The binder covered a largely nonpolar surface on a DUF2057 domain-containing protein from Shewanella: a leucine-rich helix near the end of the chain, together with the strands and loops beside it. The binder itself was a helical miniprotein of 67 residues.

Target sequence: MMEYVMNMNMNTSILGTTISALALMTSISSHAASITTHDDLNVASINGKNVKFEKLVGLQEGATLIELTYHDLFQDHADDSGHWVRSDPLYLKLNLSANQQYHLTPPDIDNVDEARAFLAQPQVHIHVNGQSKQTVNLMTQSQLLTQLLID

Starting binder: DDDDDDDEELDFKFFKKLIRIFKEIMAFMPSPDDRIKALKDFKKLLKQFQKDRKGRKAIIKLFLEKQ

All structures and outcomes here were computed, and none was measured in an experiment. A script chose the substitutions, and each candidate was compared with the template, the best design up to that point. Substitutions always refer to the binder.

The first candidate carried K23R and K61Q. K23 had touched target L149 and hydrogen-bonded to the backbone of L148 and D151, while K61 had no lasting contact. The ranking was essentially unchanged, and the starting design remained the template. R23 engaged only D151, and Q61 found no partner.

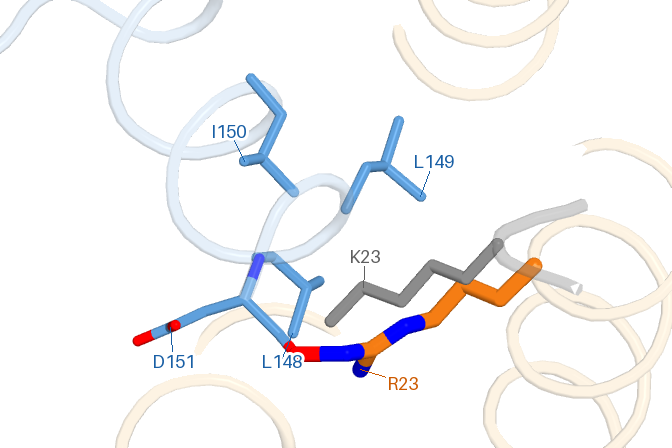
K23R beside target L148, L149, I150 and D151, with the old side chain gray, the new one orange and target residues blue. The close-ups each come from a single predicted structure, whose polar contacts are dashed; the text goes by what most predictions agree on, which may be fewer bonds.

K43R and Q67L came next. K43 had hydrogen-bonded to target S142 and T146 and lain against L145; Q67 had only grazed K93. This candidate ranked far worse. L67 reached target A63 and K93, but R43 kept only the T146 bond, suggesting that positive charge alone could not reproduce the lysine's fit.

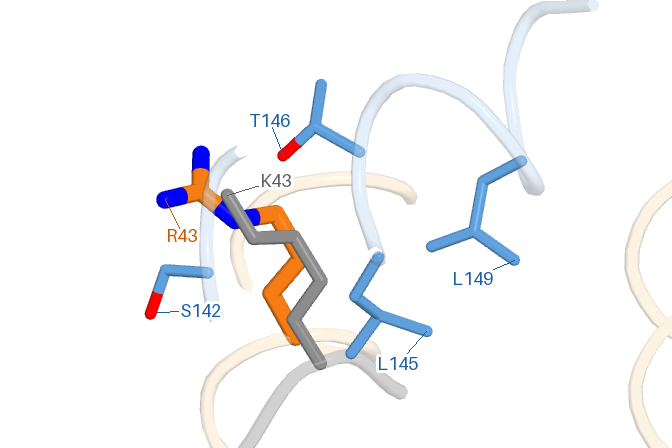
K43R with target S142, L145, T146 and L149.

I19W replaced a residue resting on target L149, and R56Y removed one that formed a salt bridge with target E67 and touched P89. The pair was predicted to bind far worse. No reliable placement emerged, so crowding by tryptophan and loss of the charge pair remained only possible causes.

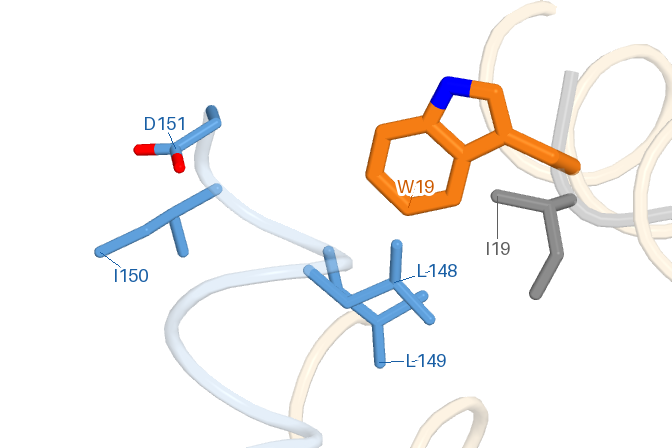
I19W laid onto the template's pose, near target L148, L149, I150 and D151.

F42R, K47P and Q50R were tried together. F42 had contacted target L149, K47 had brushed L145, and Q50 had hydrogen-bonded to Q141 while touching L145. The result was far inferior by the score, and the binder's position was uncertain. A charge in a nonpolar site or a proline within the second helix could each have been disruptive.

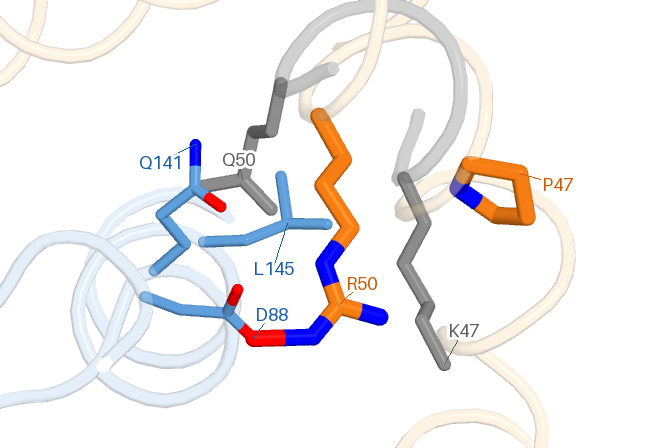
Q50R and K47P with target D88, Q141 and L145.

Another candidate combined F14K, K61Q and L64M. Of the old residues, only L64 had a regular partner, target N47. This design ranked better and became the template, carrying all three substitutions forward. M64 retained N47 and extended to target A63, T64 and L65. Its flexible side chain plausibly covered more of the strand, although K14 and Q61 might have contributed from outside the interface.

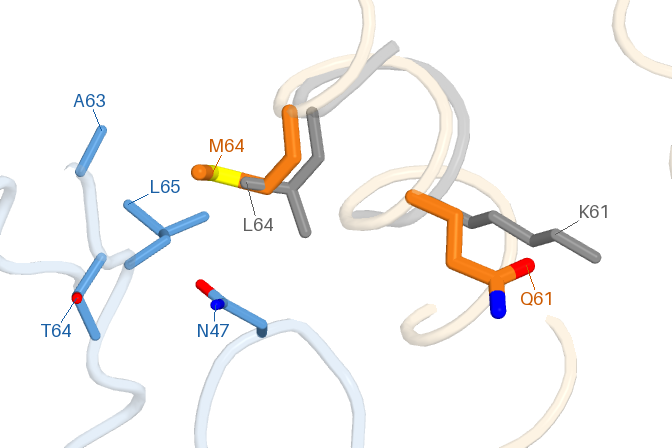
L64M and K61Q with target N47, A63, T64 and L65.

Q50L, K57R and K66R altered the hydrogen-bonding partner of target Q141, a lysine lying on G48, and a lysine skimming L148. The modelled interaction got weaker. L50 still touched Q141 and L145 but made no hydrogen bonds, and R66 remained marginal. R57 lay near target K49, where repulsion between like charges may have contributed.

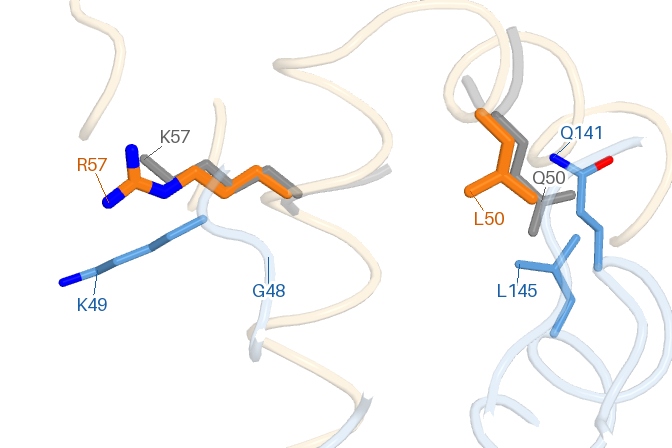
Q50L and K57R with target G48, K49, Q141 and L145.

K23R was then combined with M26Y and K57S. In the template, K23 rested on target L149, M26 scarcely reached it, and K57 touched G48. The candidate was predicted to bind better and became the template. R23 added a hydrogen bond to the target's L148 backbone, Y26 met I150, and S57 bonded to the backbone of G48. Since K23R had brought no gain earlier, the tyrosine, the serine or the combination probably mattered more.

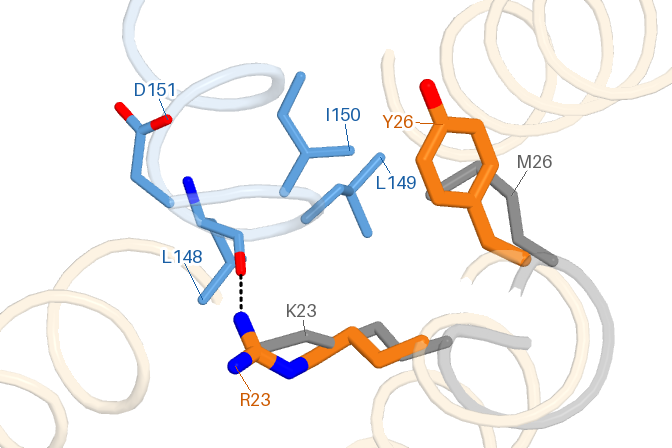
K23R and M26Y with target L148, L149, I150 and D151.

K43I and Q67E changed the lysine bonded to target S142 and T146 and the terminal glutamine near K93. The design ranked worse. E67 formed a salt bridge with K93, and I43 lay against L145 and T146, but isoleucine could supply neither of the lysine's hydrogen bonds. The new charge pair apparently did not compensate.

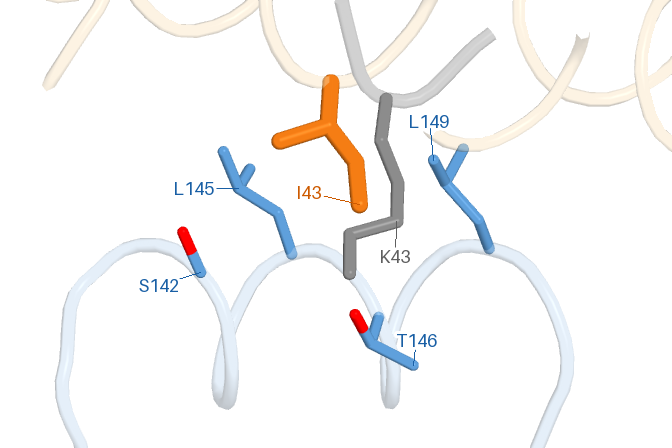
K43I with target S142, L145, T146 and L149.

L46F, I59P and F63M addressed the nonpolar center. L46 had touched target L145 and L149, I59 had touched L145, and F63 had spanned L65, K93, M139, L144, Q147 and L148. Together they were expected to hurt greatly, and the complex could not be modelled with confidence. Proline may have distorted the third helix, while methionine lacked the ring's broad face.

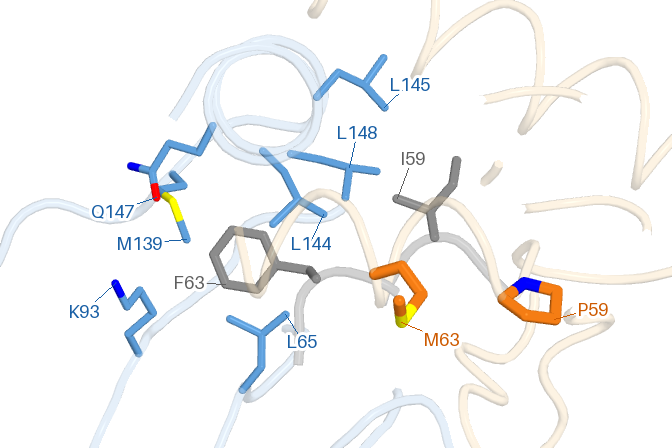
F63M and I59P laid onto the template's pose, with target L65, K93, M139, L144, L145, Q147 and L148.

M64F and K66H followed. M64 had covered target A63, T64 and L65; K66 had touched L148 and bonded to the backbone of Q147 and D151. This pair was inferior by the score. H66 kept only L148, and F64 touched only N47. Like the original leucine, the rigid ring seemed unable to follow the strand as methionine did.

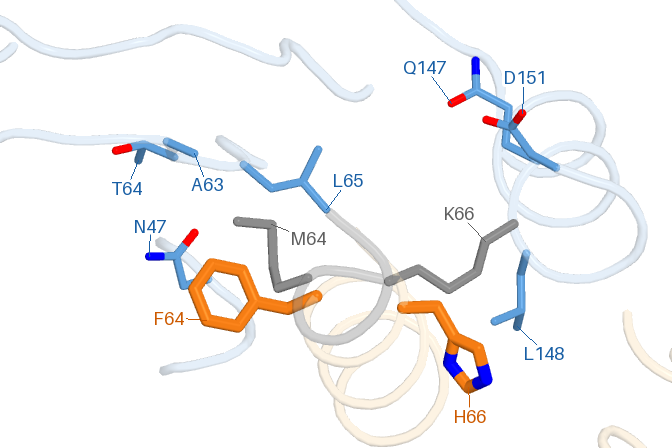
M64F and K66H with target N47, A63, T64, L65, Q147, L148 and D151.

Q50M and K66S replaced the residues that hydrogen-bonded to target Q141 and to Q147 and D151, respectively. The ranking hardly moved, and the template was kept. M50 still lay against Q141 and L145, while S66 only brushed L148. Those hydrogen bonds therefore appeared dispensable, at least in this combination.

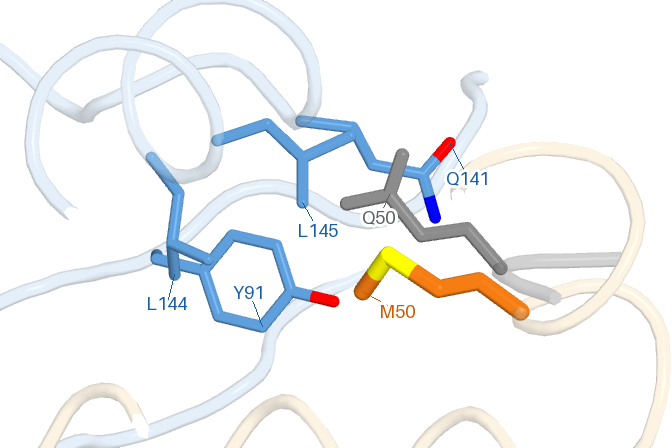
Q50M with target Y91, Q141, L144 and L145.

In the next candidate, Q50Y changed the neighbor of target Q141 and L145, and L62Q changed a leucine resting on L148. It was predicted to bind far worse. Y50 actually gained target P89 and Y91, including a hydrogen bond to Y91, and Q62 still met L148. However, the binder's I59 lost L145. The ring may have displaced nearby packing, or a polar amide may have suited L148 poorly.

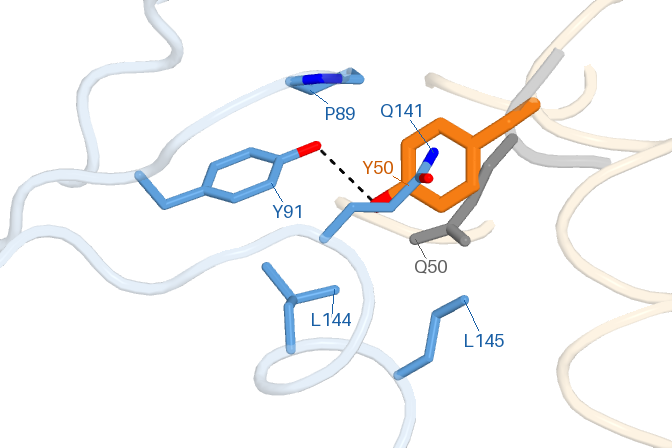
Q50Y with target P89, Y91, Q141, L144 and L145.

K43W and Q50T replaced two residues flanking target L145, one bonded to S142 and T146 and the other to Q141. The modelled interaction got much weaker. W43 touched S142 and L145 without hydrogen bonding, and the short T50 hardly reached the target. Either loss could have accounted for the decline.

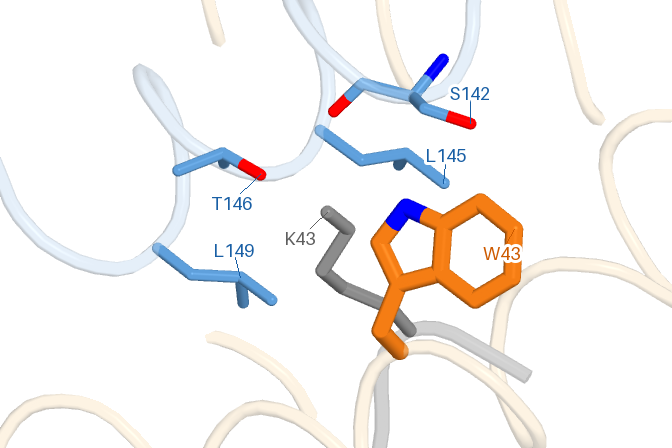
K43W with target S142, L145, T146 and L149.

R23W and K43S changed the arginine bonded to the target's L148 backbone and the lysine bonded to S142 and T146. The candidate ranked far worse. W23 kept only L149, and S43 appeared too short to replace the lysine. The binder's I19, F22 and Y26 also lost contacts, suggesting that the first helix had loosened.

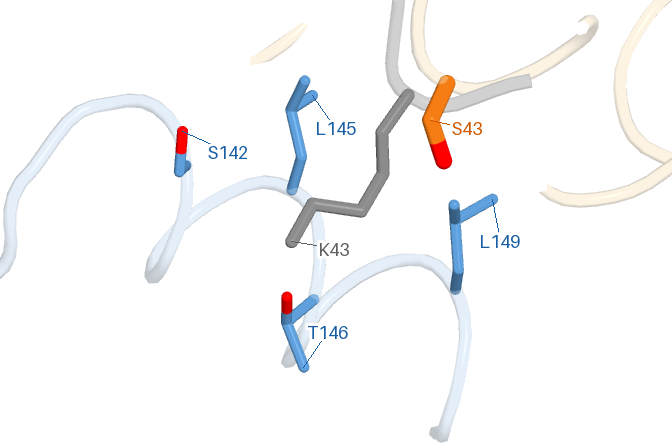
K43S with target S142, L145, T146 and L149.

L62I and K66M both altered neighbors of target L148; K66 had also bonded to the backbone of Q147 and D151. This candidate was superior by the score and became the template. Both new residues only grazed L148, and the lysine's hydrogen bonds disappeared, so the contacts did not explain the gain.

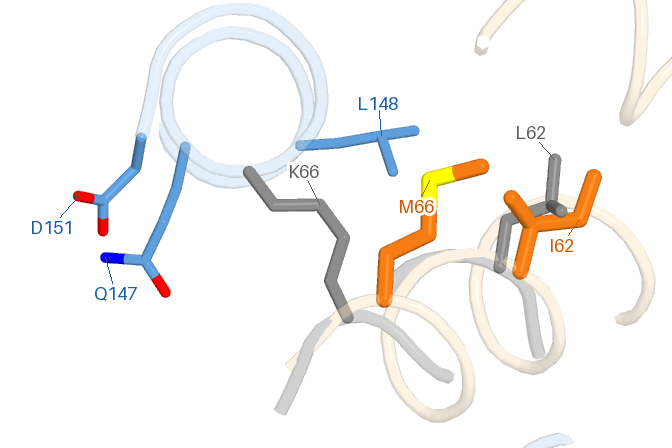
K66M and L62I with target Q147, L148 and D151.

I19V, K47I and R56S were then introduced. I19 had touched target L148, K47 had touched S142, and R56 had paired with E67 beside P89. The set was expected to hurt substantially. V19 met L148 and L149, and I47 met L145, but S56 had no lasting contact and the binder's Q50 lost its partners. The missing salt bridge was a plausible cause, though it was never tested alone.

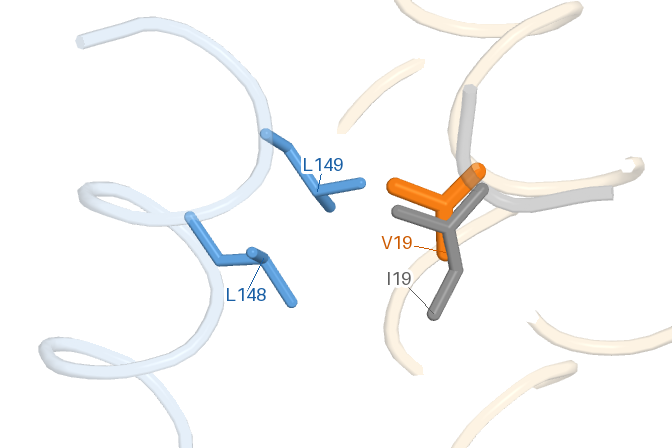
I19V with target L148 and L149.

R23Y and I60S replaced the arginine at target L148 and L149 and an isoleucine seated among N47, G48, L65 and Y91. The design was far inferior by the score. Y23 lost the backbone hydrogen bond, as tryptophan had, and S60 made only glancing contacts. Serine probably left a largely nonpolar site underfilled.

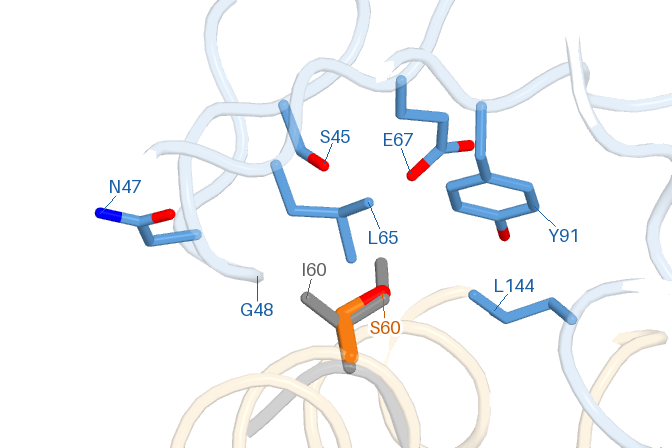
I60S with target S45, N47, G48, L65, E67, Y91 and L144.

Q48Y changed a residue with no regular target partner, and I59V shortened one resting on target L145. The pair ranked worse. Y48 also found no partner, while V59 merely skimmed L144, L145 and L148. Removing one methyl group may have been enough to loosen the fit.

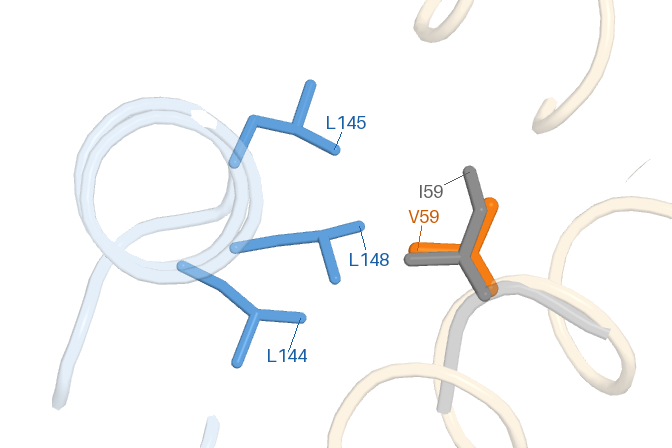
I59V with target L144, L145 and L148.

L46F, Q50R and M66Y were also combined. L46 had bridged target L145 and L149, Q50 had bonded to Q141, and M66 had brushed L148. Predicted binding was far worse. Y66 settled against L148, but F46 lost L149 and R50 scarcely touched Q141 or L145. The larger side chains probably fitted poorly around L145.

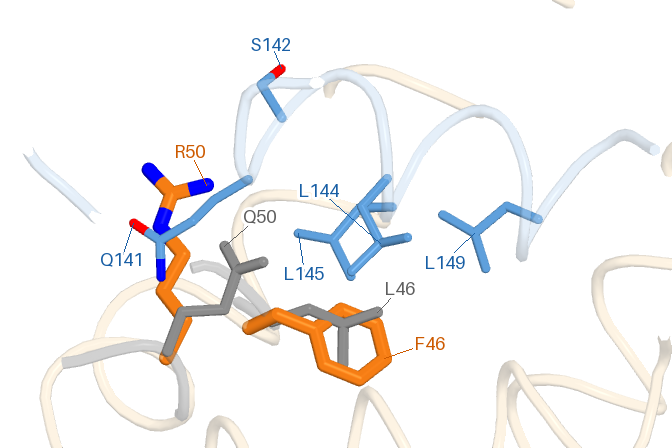
Q50R and L46F with target Q141, S142, L144, L145 and L149.

The best design overall was the template established by L62I and K66M, which also carried F14K, K23R, M26Y, K57S, K61Q and L64M. It ranked far better than the start, and its interface was predicted with confidence.

Final binder: DDDDDDDEELDFKKFKKLIRIFREIYAFMPSPDDRIKALKDFKKLLKQFQKDRKGRSAIIQIFMEMQ

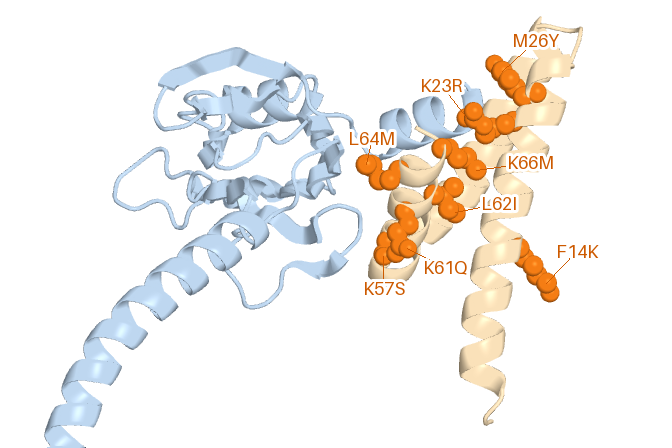
The final complex, with the target pale blue, the binder pale orange and side chains differing from the start as orange spheres.

Because substitutions came in groups, the preferences at individual positions remained inferences. The predictions favored closely fitted nonpolar side chains along the target's L144, L145, L148, L149 and I150, supplied by binder I19, F22, Y26, L39, F42, L46, I59 and F63. On the neighboring strands, they favored isoleucine at binder position 60 and a flexible methionine at 64.

Around this center, the predictions favored the binder's K43 for target S142 and T146, R56 for E67, a small polar S57 for the G48 backbone, and arginine or lysine at 23 for the end of the target helix. Position 50 accepted an unbranched, neutral chain, glutamine or methionine, and position 66 did not need its hydrogen bonds. The changes to avoid were prolines within helices, large rings at 19, 23, 43, 46, 50 or 64, smaller residues at 59 or 60, and any of the tested replacements for K43 or R56.